Designing a minibinder against a hemerythrin domain protein

A lone valine, on a helix studded with arginines, marks the site in question. The target is a hemerythrin HHE cation binding domain-containing protein from Burkholderiaceae, and the binder is a helical miniprotein of 93 residues. All structures and binding effects here are predicted by computer, not measured at the bench.

Target sequence: MSLTTILKGEHQEIFRLLEACRDLGLTDAGRAKLKEAKALVMAHLAREDRSLYPQMQQHAVTKDLATSYASEMKGISQEVLTFFDSLERGKTGMDFARQMGAAIVHLRQRMTREEIRLYPAFDQHCA

Starting binder: SELEERAREAIRQAREIARDEAGGDEELADRFAADLSMPVFLMVYEGVDLGGWIKNWGKQEAEEAKDPENAERYRELFAEVLELAERIHAARQ

In silico complex, binder last:
């Protein structure tokens, strides 16, 4: 199984977990799903840092794209941590709904860009 | 309602650009459209301030587009989606 096939599979599982968390809300089950999603997100980002970006940064054709995406990911990682901290503080109602929706939107947009741009570039030049 | 219809059409056109940039992948194109529809919904109905983020996203897509015509279309369409979302939200206040 190729690296990018593994990474796309992780995207699908992350969103499944986040959608389940949104559906369950601030219940024990919802919080358990959120913790599971957080763990998978962090493992996914580490896999990209360890296995994806270094290889792309060694090729002139993919170097600038990989450097840009890796730099943006640092901001996304901090955003994810801030999001989880907000939920741990017990926010409820419209603030919770707004923050959950925004976090999901930011993660989805980034991961769709990875699948349209980043991963095909890796497959074409580094695989 | 008219503004909402225009926003849906702009998103549909952006979806077609994404399909072209994704090598014809219909599933990724549908995801792109859903990705753009969700922040519009949040801005319009939940009052979430995502305007700066949508603007930056449009710039990223235009910068990363393989086809210069697609880059220009992204600039136009993202600007239009943002403007329409803001107008729809204002009309609902």
């Amino acid at each position: 199984m190729s690296l990018t096939t593994i990474l796309k599979g992780e995207h699908q599982e992350i969103f499944r977990l986040l959608e389940a968390c949104r559906d369950l809300g601030l219940t024990d089950a919802g919080r358990a799903k959120l913790k599971e999603a957080k763990a998978l997100v962090m493992a996914h980002l580490a896999r990209e840092d360890r296995s994806l970006y270094p290889q792309m940064q060694q090729h002139a054709v993919t170097k600038d794209l990989a450097t840009s995406y890796a730099s943006e990911m640092k901001g996304i990682s901090q955003e994810v941590l801030t999001f989880f901290d907000s939920l741990e503080r017990g926010k409820t109602g419209m603030d919770f709904a707004r923050q959950m929706g925004a976090a999901i939107v930011h993660l989805r947009q980034r991961m769709t860009r990875e699948e349209i741009r980043l991963y095909p570039a890796f497959d074409q030049h580094c695989a | 309602s008219e503004l909402e219809e225009r926003a849906r059409e702009a998103i549909r056109q952006a979806r077609e650009i994404a399909r072209d940039e994704a090598g014809g992948d219909e599933e990724l194109a549908d995801r792109f459209a859903a990705d753009l529809s969700m922040p519009v919904f949040l801005m319009v109905y939940e009052g979430v301030d995502l305007g700066g983020w949508i603007k930056n996203w449009g710039k990223q897509e235009a910068e990363e587009a393989k086809d210069p015509e697609n880059a220009e279309r992204y600039r136009e369409l993202f600007a239009e989606v943002l403007e329409l979302a803001e107008r729809i939200h204002a009309a609902r206040q």

At the outset, the binder's second helix runs along target Gly101, Val105, Arg108, Thr112, Glu115 and Ile116. Its third helix meets His106, Gln109, Arg113 and Tyr69, and its first and third both reach Arg117. Each step makes one or two replacements in the incumbent, the best design so far, and is judged against it.

1. Computed for Ala65→Glu: weaker binding to the target. Binder Ala65, in a loop, only grazes target Arg117. The glutamate forms a salt bridge with that arginine, as does neighboring Glu64. However, Glu64 loses its backbone hydrogen bond with Arg117 and sits near the like-charged target Glu72, while binder Glu21 stops packing against Arg117. The extra acid may disturb more than it adds, and the starting design stays.

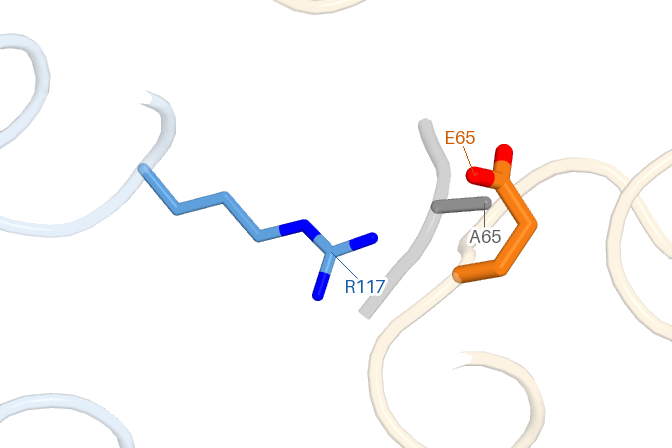
Ala65→Glu beside target Arg117, with the old side chain in gray, the new one in orange and target residues in blue. Only one of the repeated predictions is pictured each time, with dashes for its possible hydrogen bonds; the description keeps to bonds found in a majority of the models.

2. Engineered into the incumbent, Pro39→Ala is predicted to tighten binding. In the binder's second helix, the proline packs against target Val105, whereas the alanine hardly reaches it, so contacts don't explain the gain. Proline lacks the amide hydrogen needed for regular helical bonding, and alanine may simply make a steadier helix. Ala39 is carried forward.

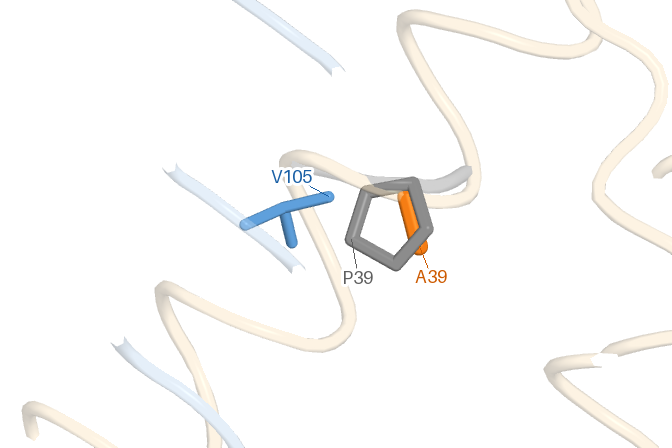
Pro39→Ala next to target Val105.

3. Mutant Leu42→Gly plus Ala65→Leu; predicted binding greatly diminished. Binder Leu42, in the second helix, covers target Gly101, where the lack of a side chain leaves room. Neither Gly42 nor Leu65 holds a lasting contact, and binder Val48 comes off target Arg98. Lost packing and a more flexible helix are plausible causes, but the replacements aren't tested separately. Both are dropped.

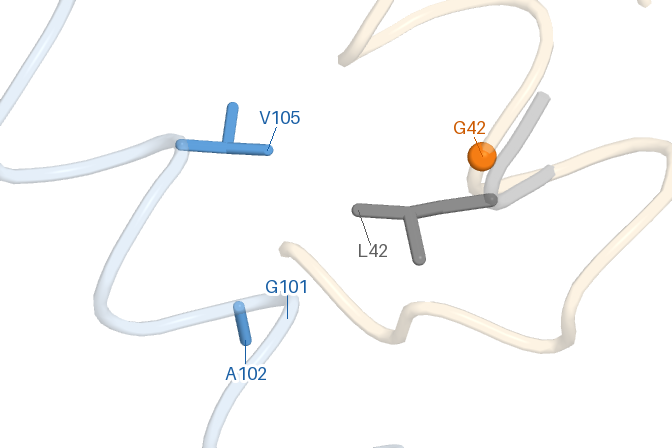
Leu42→Gly with target Gly101, Ala102 and Val105.

4. Computed for Trp53→Phe: tighter binding. Either ring, projecting from the binder's third helix, packs against target Val105, His106 and Gln109. Phenylalanine gives up the tryptophan's hydrogen bond to His106, but binder Met38 now packs against target Ile104 and binder Gln60 hydrogen-bonds to Gln109. The smaller ring may let the surrounding helices settle more snugly. Phe53 joins the incumbent.

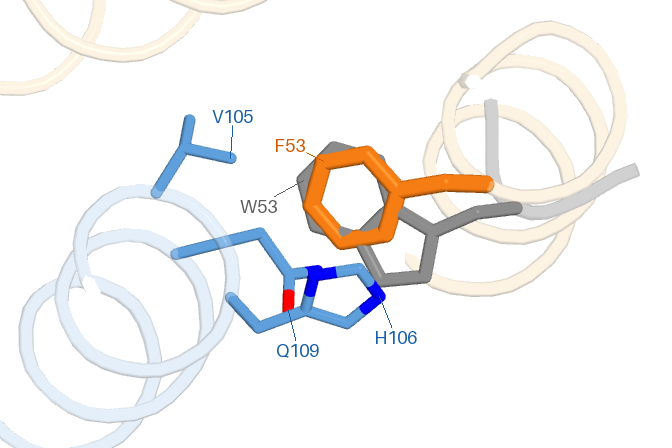
Trp53→Phe against target Val105, His106 and Gln109.

5. Introduced together, Phe53→Tyr and Gln60→Ala are predicted to loosen binding sharply. Tyrosine keeps the ring's contacts and adds a hydrogen bond to the backbone of target Val105. Farther along the third helix, Ala60 cannot make the glutamine's hydrogen bonds to target Glu72, Gln109 and Arg113. Binder Leu42 also leaves Val105, and Glu64 loses its salt bridge to Arg117. The missing polar network is a likely cause, though the hydroxyl could contribute. Neither is kept.

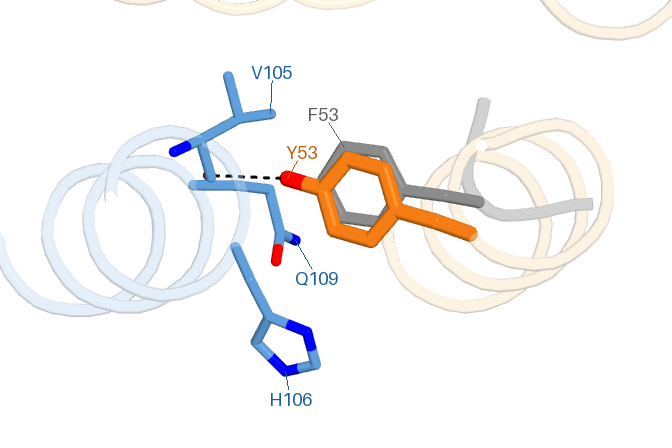
Phe53→Tyr against target Val105, His106 and Gln109.

6. Mutant Asn56→Arg; modelled binding essentially preserved. Binder Asn56, in the third helix, has no lasting target contact, and the arginine merely brushes His106. Binder Glu61 and Glu64 both lose salt bridges to target Arg117 with no evident penalty, so those pairings alone are a poor guide to the outcome. The incumbent stands.

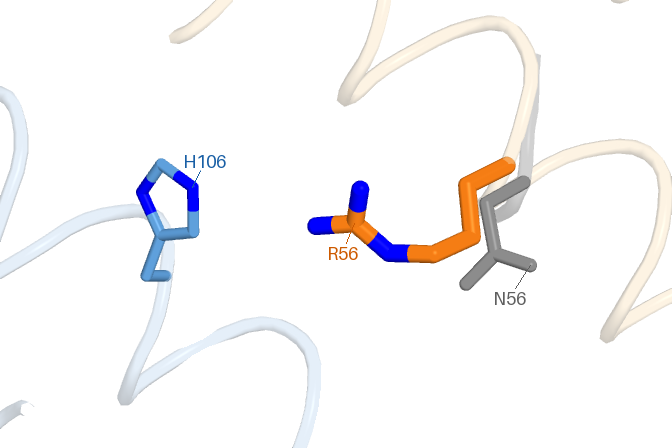
Asn56→Arg near target His106.

7. Computed for Leu28→Val: about the same binding. Early in the second helix, binder Leu28 packs against target Glu115 and Ile116, while the shorter valine reaches only Ile116. Binder Ala22 comes off Ile116 and some contacts with Thr112 go, but binder Arg31 gains packing on Arg108 and Glu46 a salt bridge to Arg98. A smaller nonpolar group seems adequate here, though with no gain, Leu28 stays.

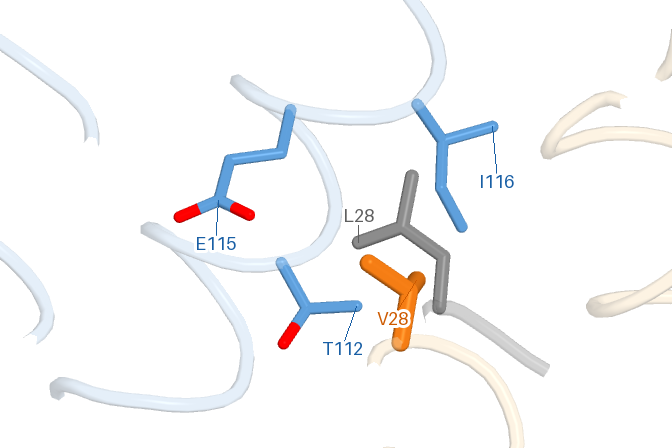
Leu28→Val with target Thr112, Glu115 and Ile116.

8. Built into the incumbent, Glu64→Ser weakens predicted binding. From the end of the third helix, binder Glu64 hydrogen-bonds to target Tyr69, packs against Tyr69 and Arg117, and forms salt bridges with Arg113 and Arg117. Serine retains only the backbone hydrogen bond with Arg117. It presumably lacks both the reach and the charge for this cluster, and is not adopted.

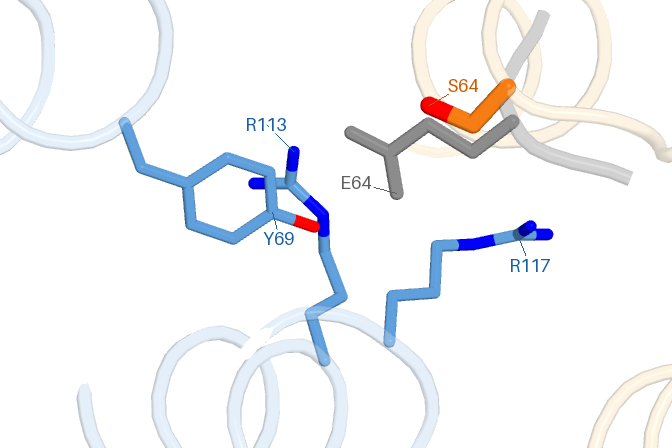
Glu64→Ser among target Tyr69, Arg113 and Arg117.

9. Mutant Leu28→Glu; predicted binding strongly diminished. The leucine's packing on target Glu115 and Ile116 vanishes, and the new carboxylate lies near that of Glu115. Binder Arg31 also loses its hold on Thr112 and ends up close to the positive target Arg108. Since valine is tolerated here, the trouble is probably a repulsive charge where a nonpolar group fits. The incumbent is unchanged.

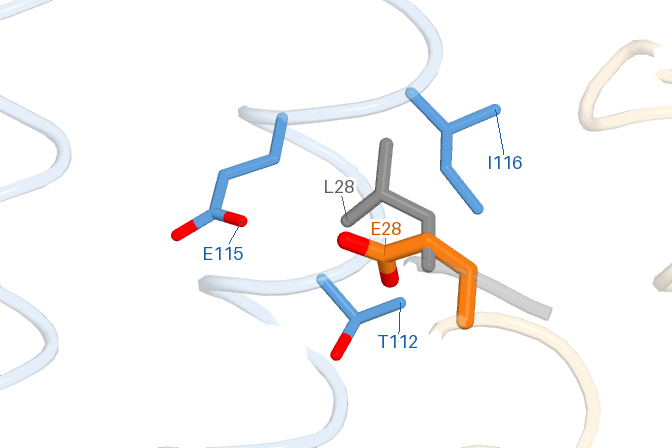
Leu28→Glu with target Thr112, Glu115 and Ile116.

10. Computed for Glu64→Lys: much weaker binding. The variant yields no reliable binding arrangement, so its contacts can't be described. Lysine would put a positive charge where the glutamate pairs with target Arg113 and Arg117. Together with the milder loss for serine, this suggests that removing the negative charge hurts and reversing it hurts more. Glu64 stays.

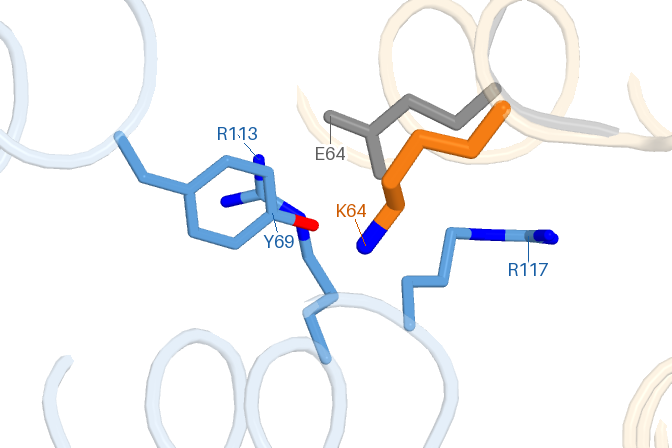
Glu64→Lys, overlaid on the earlier design's pose, with target Tyr69, Arg113 and Arg117.

11. Placed in the incumbent, Leu50→Ala is expected to loosen binding. Binder Leu50, in the loop before the third helix, only skims target Val105 and His106, and alanine has no lasting contact. Losses appear farther off: binder Asp35 with Thr112, Met38 with Ile104 and the Glu64 salt bridge with Arg117. The leucine may help position the binder's helices, and it is retained.

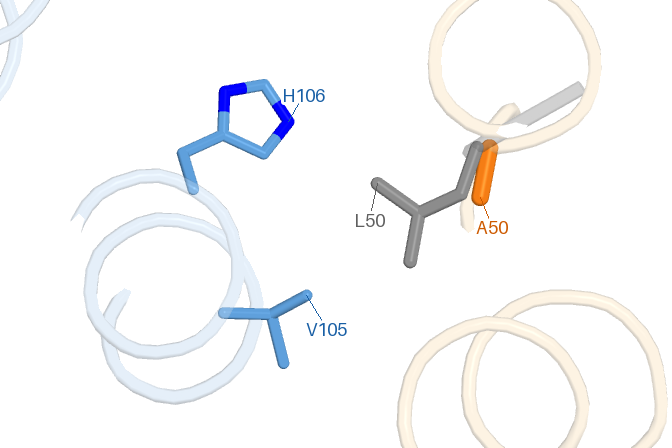
Leu50→Ala near target Val105 and His106.

12. Mutant Ala39→Gln plus Glu61→Ala; predicted binding severely diminished. No trustworthy pose emerges. In the incumbent, binder Ala39 lies just off target Val105, and Glu61, in the third helix, forms a salt bridge with Arg117. Glutamine might crowd the valine, and alanine removes a complementary charge. That bridge also disappears in step 6 without harm, but neither replacement can be singled out. Both are discarded.

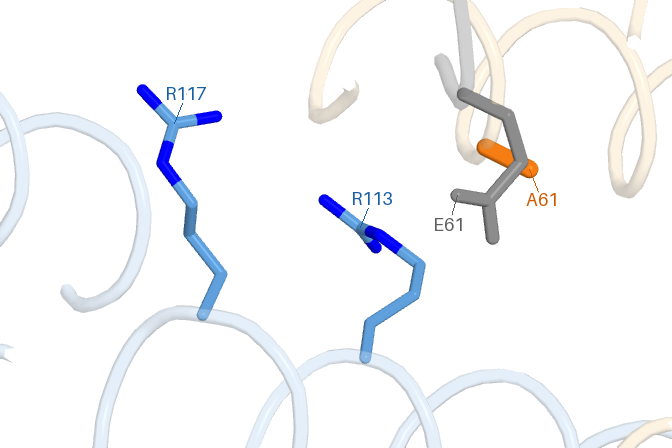
Glu61→Ala with target Arg113 and Arg117.

13. Computed for Arg31→Pro: far weaker binding. Binder Arg31, in the second helix, packs against and hydrogen-bonds to target Thr112, and forms a salt bridge with Glu115. Proline makes only glancing contact with Arg108 and Thr112. Down the same helix, Met38 leaves Ile104 and Leu42 leaves Val105, which would fit a distorted helix on top of the lost polar bonds. The incumbent holds.

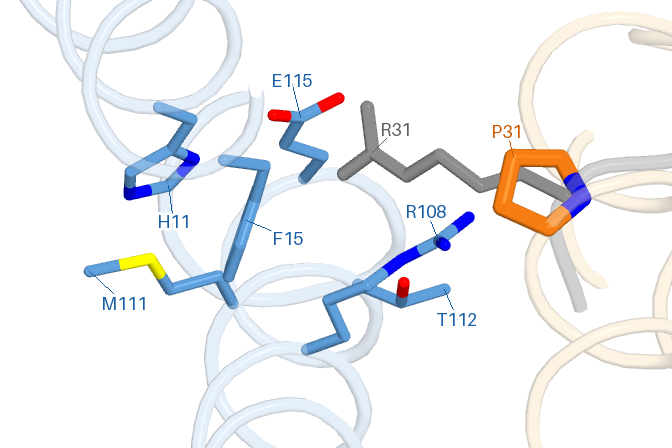
Arg31→Pro with target Arg108, Thr112, Glu115 and their neighbors.

14. Added to the incumbent, Leu42→Gln and Glu46→Asp leave predicted binding about where it is. Binder Gln42 still packs on target Gly101, losing the Val105 contact but gaining a hydrogen bond to the Gly101 backbone. Either acid at position 46 scarcely meets Arg98, and binder Met38 shifts from Ile104 to Arg108. Read alongside step 3, this hints that covering Gly101 matters more than being strictly nonpolar. The pair is not carried forward.

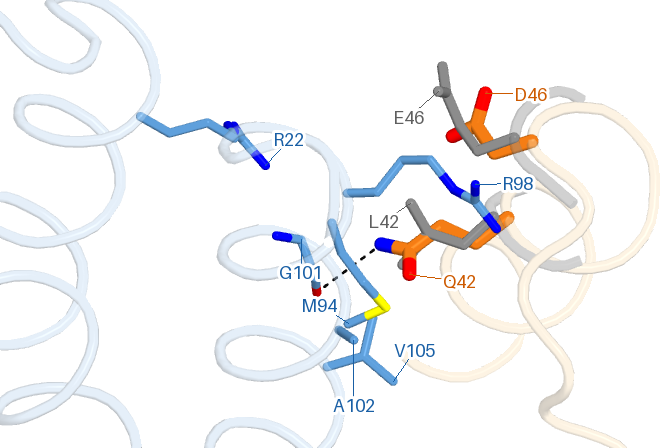
Leu42→Gln and Glu46→Asp with target Arg98, Gly101, Val105 and nearby residues.

15. Mutant Arg31→Leu plus Tyr74→Leu; modelled binding greatly diminished. Binder Leu31 still packs against target Thr112 but can neither hydrogen-bond to it nor pair with Glu115. In the fourth helix, Leu74 loses the tyrosine's faint contact with Arg117. Packing alone may be insufficient at position 31, although removing the tyrosine could also unsettle the binder's fold. Neither is kept.

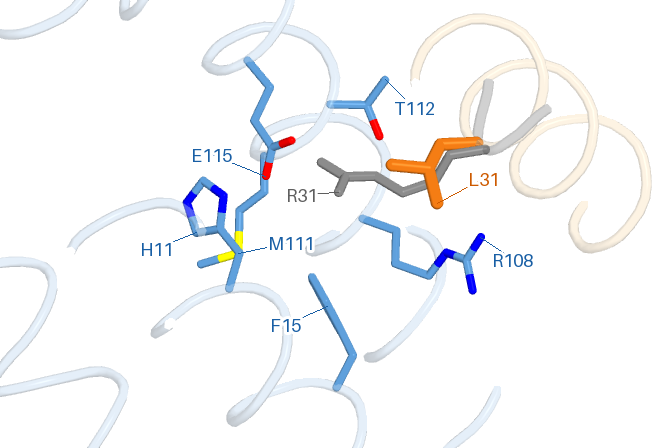
Arg31→Leu with target Arg108, Thr112, Glu115 and their neighbors.

16. Computed for Arg31→Gln plus Phe41→Ser: tighter binding. Binder Gln31 hydrogen-bonds to both target Thr112 and Glu115, with no salt bridge. Position 41, also in the second helix, has no lasting target contact either way. Binder Phe32 gains packing on Thr112, and Leu50 on Val105. A neutral amide may suit a spot so near target Arg108, but Ser41 could act indirectly, so the credit belongs to the pair. Both are kept.

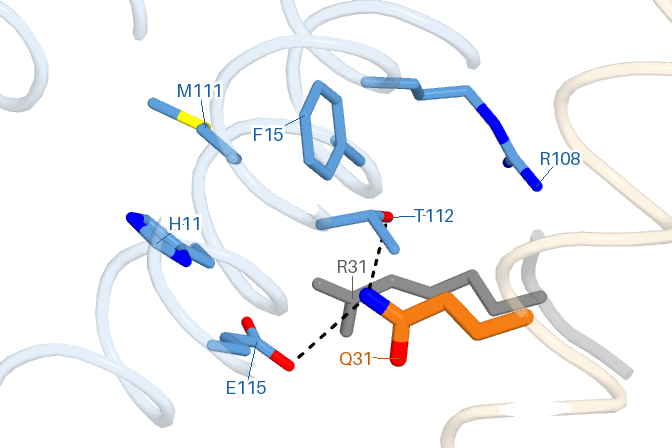
Arg31→Gln with target Arg108, Thr112, Glu115 and their neighbors.

That design is the best overall, carrying Arg31→Gln, Pro39→Ala, Phe41→Ser and Trp53→Phe. It is predicted to bind far better than the starting design, with a confidently modelled interface.

Final binder: SELEERAREAIRQAREIARDEAGGDEELADQFAADLSMAVSLMVYEGVDLGGFIKNWGKQEAEEAKDPENAERYRELFAEVLELAERIHAARQ

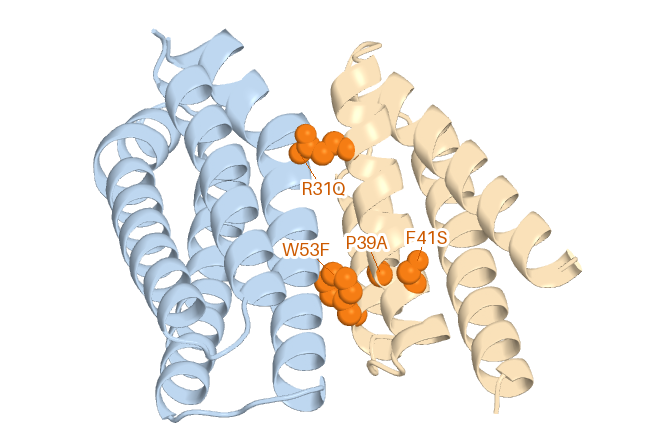
The final complex, with the target in pale blue, the binder in pale orange and side chains that differ from the start as orange spheres.

So what does this target want? Around its Gly101, Ile104 and Val105, the predictions favor close packing from binder Met38, Leu42, Leu50 and Phe53, with phenylalanine preferred to tryptophan and alanine to proline at position 39. Target Ile116 suits a nonpolar residue at binder position 28, either leucine or valine.

The polar contacts appear just as specific. The predictions favor glutamate at binder position 64, facing target Tyr69, Arg113 and Arg117, and a hydrogen-bond donor at 31 for Thr112 and Glu115, with glutamine in the company of Ser41 doing best. Binder Gln60 looks worth keeping, though it is never replaced alone. Asp35 and Glu21 pair with target Arg108 and Arg117 respectively, but go untested.

The predictions argue against an acid at binder position 28, a positive charge at 64, proline at 31 or 39, and trimming Leu50 to alanine. They also give no reason to chase salt bridges for their own sake, since the one added at position 65 comes with weaker computed binding.